A phenylalanine ends the target chain and is the only loop residue in an otherwise helical binding site. The target is an LXG domain-containing protein from Carnobacterium, possibly a single domain of it, and the binder is a 63-residue minibinder with two helices.

Target sequence: MKNNINYYIQAVNTAITDTEDNGELLNEHFEVLRTALDNDKISEISIEQLTTIKEKFAAGTEKYRGINTTLNGLKPPIKVLGVHKQLLKAYQDFVEGCQAMTDSIDATKQSVDVEAFERSEKLQDESSDAMMKNIQRITKILF

Starting binder: MGGRKEMFKAFFKSLMKELKKRIDEILEKLENGEVSDEEIDELIELIDLMITLIKTYRKKINR

Nothing here is measured: all structures and all effects on binding are predictions. Mutations are always in the binder, and each mutant is made from the running best.

## Mutant 1: M1Y+E18N+E45K+L49F

Against the running best, M1Y+E18N+E45K+L49F likely loses on binding. No reliable pose emerges, so only the old contacts are known. Binder Met1 rests against target Leu26, Phe57, Cys98 and Met101; binder Glu18 against target Thr139, Lys140 and Phe143; and binder Leu49 against target Asn6, Ile9, Gln10 and Phe143. Binder Glu45 is marginal. No one mutation can be blamed, and the starting design stays.

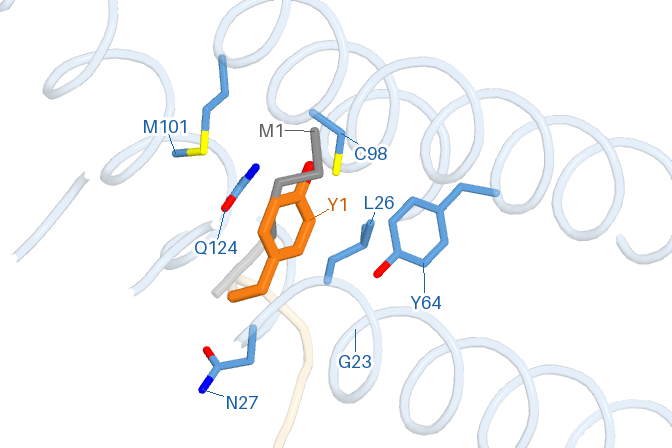
M1Y near target Leu26, Cys98 and Met101, with the old side chain gray, the new one orange and target residues blue. Only one of the repeated predictions is pictured each time, with dashes for its possible hydrogen bonds; the text counts only contacts that most of the models share.

## Mutant 2: K60F

The K60F mutant's affinity is estimated to be lower than that of the running best. Binder Lys60 lies against target Glu20 and forms salt bridges with target Asp21 and Glu24. Phenylalanine cannot pair with these acids, which may matter in this background, although the pose is too uncertain to tell.

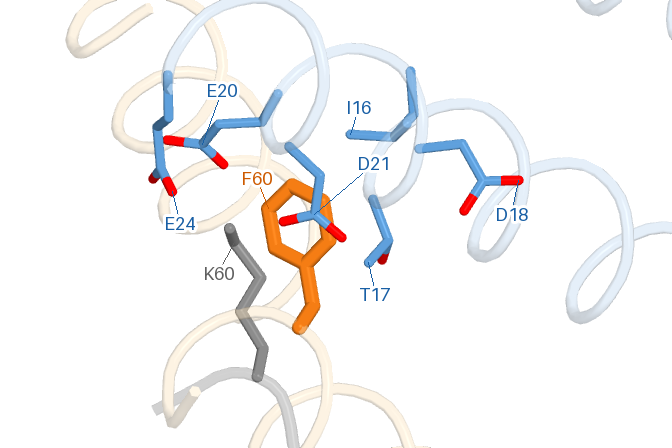
K60F, laid onto the earlier design's pose, with target Glu20, Asp21 and Glu24.

## Mutant 3: T52H

With T52H, the running best is expected to be roughly matched as a binder. Histidine keeps the threonine's contact with target Gln10 and adds a hydrogen bond to it, perhaps gaining little because water offers similar bonds. Binder Thr52 stays.

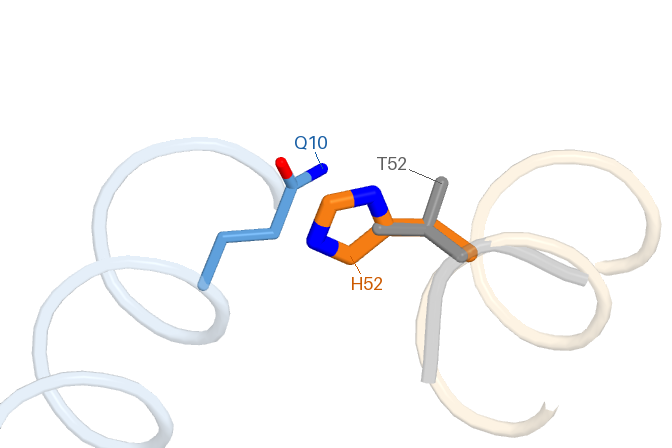
T52H beside target Gln10.

## Mutant 4: R22Y

Predicted affinity following R22Y turns out lower. Binder Arg22, in the first helix, only grazes target Phe143, and the tyrosine mutant cannot be placed with confidence. So slight a contact does not explain the loss.

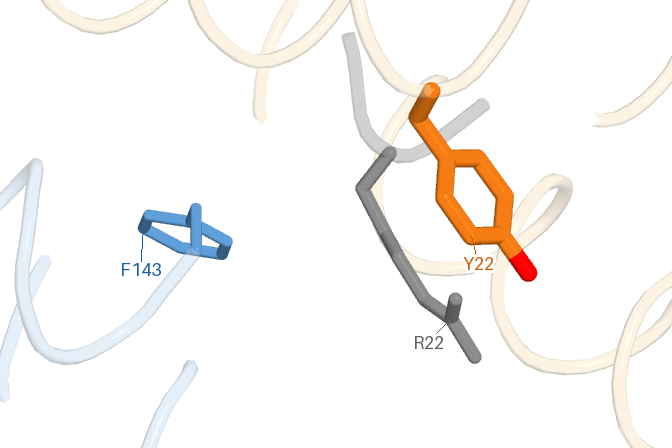
R22Y beside target Phe143.

## Mutant 5: K5N+L49K

K5N+L49K is predicted to be strongly unfavorable for binding, and yields no dependable pose. Binder Lys5 only brushes target Glu20, whereas binder Leu49 sits against target Ile9 and Phe143. A charge between those nonpolar side chains is a plausible cause, though it is not tested alone.

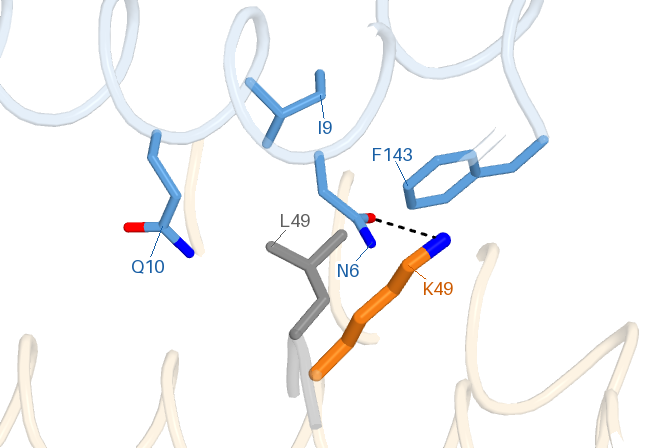
L49K with target Asn6, Ile9, Gln10 and Phe143.

## Mutant 6: E18M+K60W

Against the running best, E18M+K60W likely loses on binding. Binder Met18 keeps the glutamate's contacts with target Thr139, Lys140 and Phe143. Binder Trp60 lies against target Thr17 and Glu20 and hydrogen-bonds to target Asp21, but the lysine's salt bridges are gone. Either change in charge could contribute.

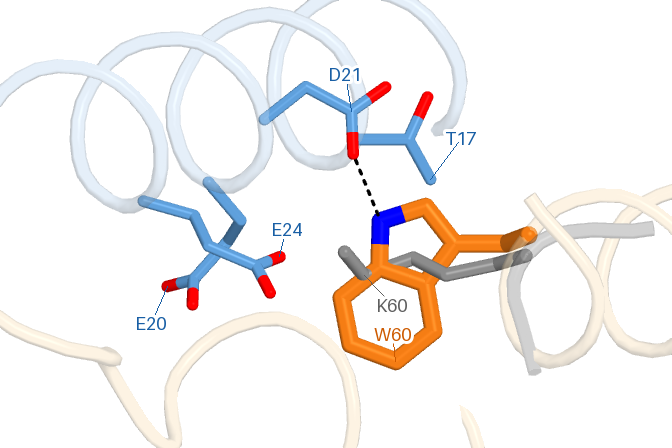
K60W with target Thr17, Glu20, Asp21 and Glu24.

## Mutant 7: L19F+E42I+E45F+L46Q

The L19F+E42I+E45F+L46Q mutant's affinity is estimated to be close to that of the running best. Binder Phe19 and Gln46 still touch target Phe143, and the glutamine adds a hydrogen bond to its backbone. Binder Phe45 gains packing against target Ile5 and Asn6, while binder Ile42 nearly loses target Lys2. Gains and losses may cancel, and the starting design remains the running best.

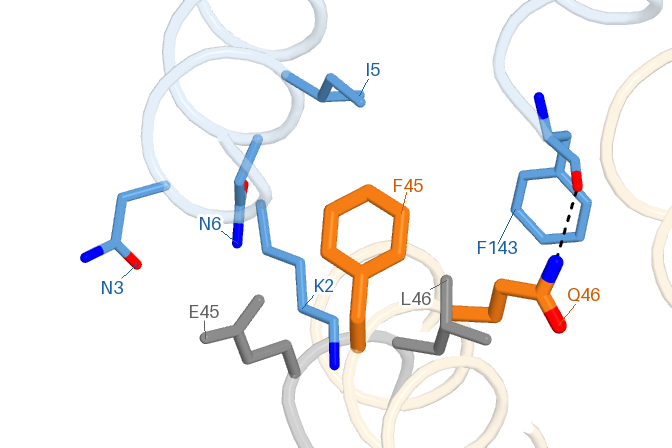
E45F and L46Q with target Ile5, Asn6 and Phe143.

## Mutant 8: R4G+T56S

With R4G+T56S, the running best is expected to be outperformed by a wide margin. Binder position 4 has no stable target contact before or after. Binder Ser56 hydrogen-bonds to target Asn13, which the threonine hardly reaches. Binder Glu6 also gains a backbone hydrogen bond with target Glu20, and binder Leu53 meets target Ile9.

Glycine may let the N-terminal loop settle, and the smaller serine may let the second helix fit better, but the effects cannot be separated. Both mutations are carried forward.

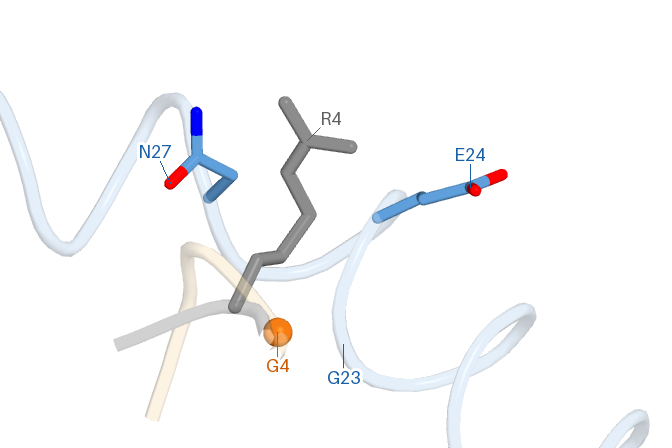
R4G with target Gly23, Glu24 and Asn27.

## Mutant 9: E6D+L49F

Modelled affinity following E6D+L49F turns out much lower, and the pose is unresolved. Binder Glu6 has a backbone hydrogen bond with target Glu20, which aspartate could in principle retain. As in mutant 1, a ring replaces binder Leu49 and may crowd target Ile9 and Phe143, but again it is not the only change.

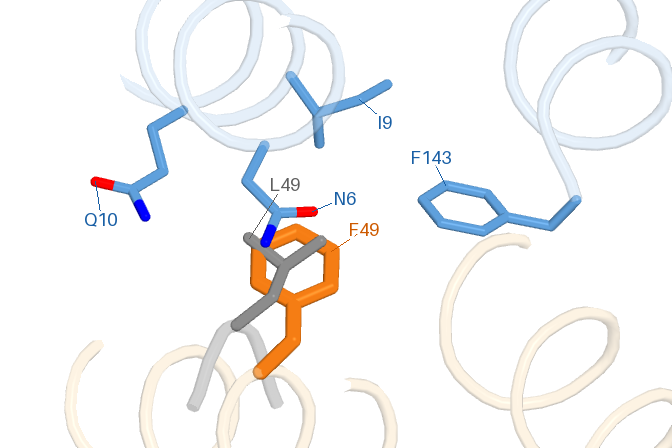
L49F with target Asn6, Ile9, Gln10 and Phe143.

## Mutant 10: K5R+K60M

K5R+K60M is computed to be strongly unfavorable for binding. In the running best, binder Lys5 touches target Ser128 and pairs with target Asp129. Binder Arg5 instead pairs with target Asp21 and Glu24, the former partners of binder Lys60, while binder Met60 touches only target Thr17. The acids still have a partner, so the cost may lie in rearranging the loop and losing the Asp129 bridge.

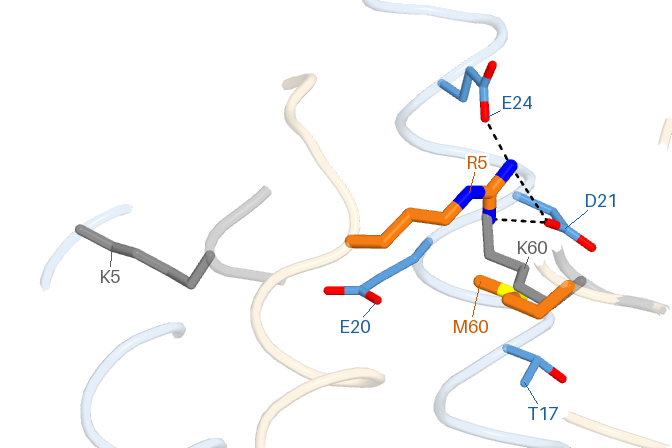
K5R and K60M with target Thr17, Asp21 and Glu24, the old binder laid onto the new pose.

## Mutant 11: G2P+M7L

Against the running best, G2P+M7L likely loses on binding. Binder Pro2 gains packing against target Phe30. Binder Leu7 keeps the methionine's contacts with target Met131 and Met132 but loses target Ile135. Backbone hydrogen bonds from binder positions 6 to 8 to target Glu20, and from binder Met1 to target Gln124, disappear. The rigid proline or the branched leucine may displace this segment.

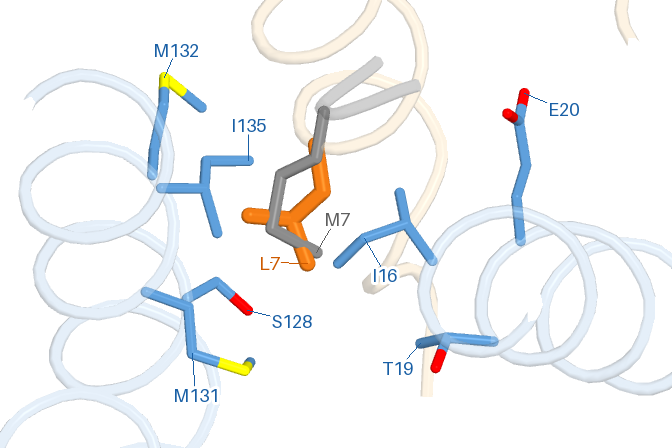
M7L with target Glu20, Met131, Met132 and Ile135.

## Mutant 12: E18I+L19F

The E18I+L19F mutant's affinity is estimated to be far lower than that of the running best. Binder Ile18 keeps target Thr139 and Phe143 but loses target Lys140, whose charge suits the original glutamate. Binder Phe19 touches target Phe143, as the leucine does. Since L19F also appears in the roughly neutral mutant 7, E18I is the likelier cause, though the backgrounds differ.

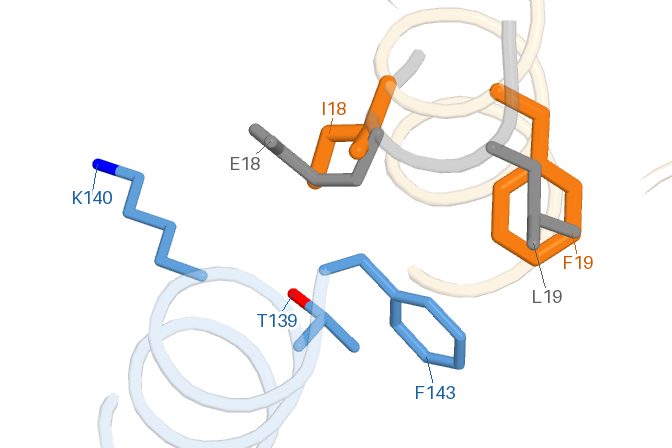
E18I and L19F with target Thr139, Lys140 and Phe143.

## Mutant 13: M1S

With M1S, the running best is expected to remain the better binder. Binder Ser1 keeps the backbone hydrogen bond with target Gln124 but loses the packing against target Leu26, Phe57, Cys98 and Met101. Binder Glu6 also loses its bond with target Glu20. This single mutation suggests that methionine anchors the loop by filling a nonpolar pocket.

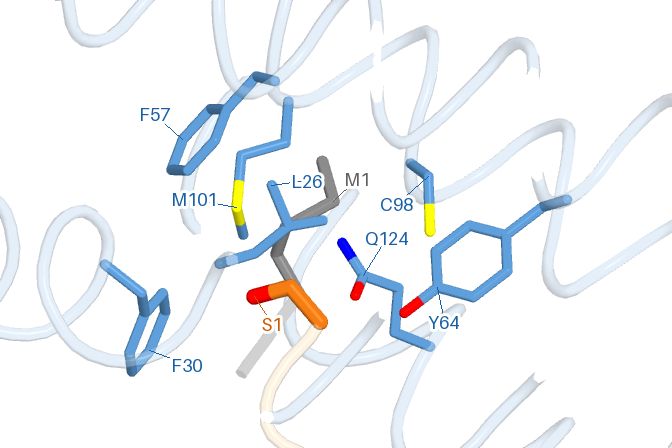
M1S with target Leu26, Phe57, Cys98, Met101 and Gln124.

## Mutant 14: F11Y+S14Q+L49N+R63K

Predicted affinity following F11Y+S14Q+L49N+R63K turns out much lower. Binder Tyr11 hydrogen-bonds to target Asn13 but loses target Val12 and Thr139, and binder Gln14 trades the serine's hydrogen bond with target Thr139 for contact with target Gln136. Binder Asn49 hydrogen-bonds to target Asn6 and Gln10 but gives up target Ile9 and Phe143. Binder Lys63 gains a salt bridge with target Asp21. The new polar bonds apparently fail to repay the lost nonpolar packing.

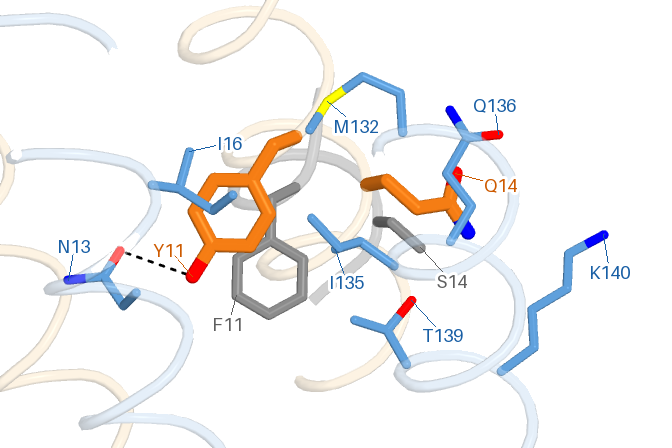
F11Y and S14Q with target Asn13, Ile135, Gln136 and Thr139.

## Mutant 15: F8V

F8V is predicted to be favorable for binding. Binder Val8, early in the first helix, keeps the phenylalanine's contacts with target Thr17 and Glu20, including the backbone hydrogen bond, and adds target Ile16. Binder Met7 also reaches target Ile16, and binder Gly3 gains a backbone hydrogen bond with target Tyr64. The smaller side chain probably allows a closer fit, and this mutant becomes the running best.

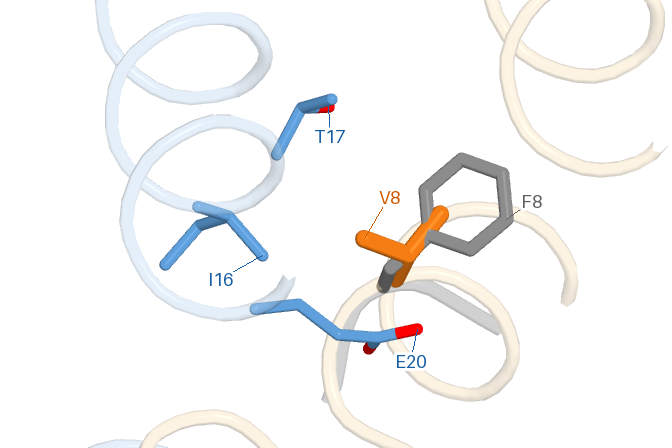
F8V with target Ile16, Thr17 and Glu20.

## Mutant 16: E6G+S14I+K60F+R63K

Against the running best, E6G+S14I+K60F+R63K likely wins on binding. Binder Gly6 keeps the backbone hydrogen bond with target Glu20, and binder Ile14 trades the serine's hydrogen bond for packing against both target Gln136 and Thr139. Binder Phe60 gives up the lysine's salt bridges and lies across target Thr17, Glu20 and Asp21, while binder Lys63 pairs with target Asp21 and now Glu24 as well.

K60F alone is unfavorable in mutant 2, so Lys63 may compensate here by taking over the charge pairing. No mutation can be credited individually, and all four are carried forward.

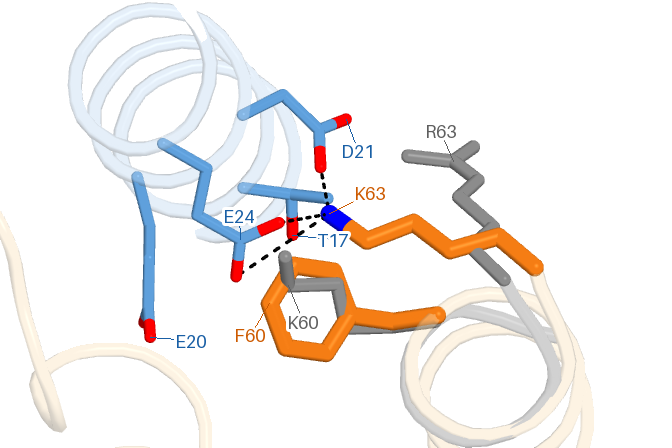
K60F and R63K with target Thr17, Glu20, Asp21 and Glu24.

## Mutant 17: G6H

The G6H mutant's affinity is estimated to be lower than that of the running best. Binder His6 keeps the backbone hydrogen bond with target Glu20, but binder Met1 and Gly3 lose theirs with target Tyr64, and binder Ile14 loses target Gln136. A new bond from binder Gly3 to target Asn27 suggests a shifted loop, perhaps because histidine allows fewer backbone conformations than glycine.

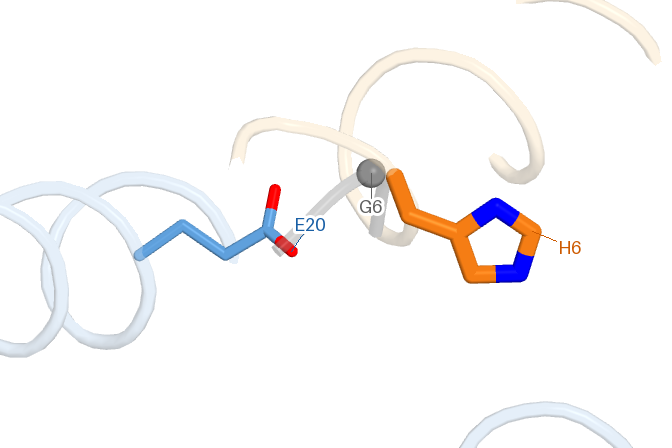
G6H beside target Glu20.

## Final design and site preferences

The best design overall is mutant 16, which carries R4G+E6G+F8V+S14I+T56S+K60F+R63K. Its modelled interface is confident, and it is predicted to bind far better than the starting design.

Final sequence: MGGGKGMVKAFFKILMKELKKRIDEILEKLENGEVSDEEIDELIELIDLMITLIKSYRKFINK

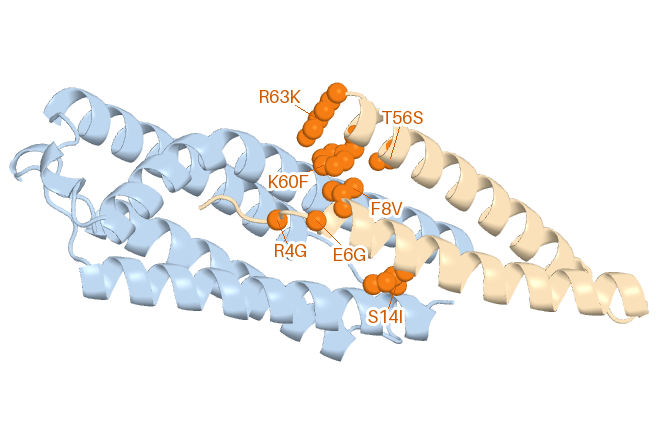
The final complex, with the target pale blue, the binder pale orange and side chains that differ from the start as orange spheres.

The predictions favor a long nonpolar side chain, methionine, at binder position 1, in the pocket of target Leu26, Phe57, Cys98 and Met101. They favor a flexible loop after it, with glycines at 4 and 6, and a backbone at 6 to 8 that bonds to target Glu20. In the first binder helix, they favor nonpolar Met7, Phe11 and Ile14 against the target stretch from Met131 to Thr139, a compact Val8 at target Ile16, and acidic Glu18 near target Lys140.

In the second binder helix, they favor Leu49 against target Ile9 and Phe143, and a small polar Ser56 at target Asn13. Target Asp21 and Glu24 appear to want a positive partner from binder position 60 or 63. Apart from positions 1, 6 and 8, these preferences rest largely on combined mutations and modelled contacts.

The predictions argue against shrinking binder Met1, disturbing the loop's backbone bonds, replacing binder Leu49 with an aromatic, charged or polar residue, and trading nonpolar packing for extra hydrogen bonds.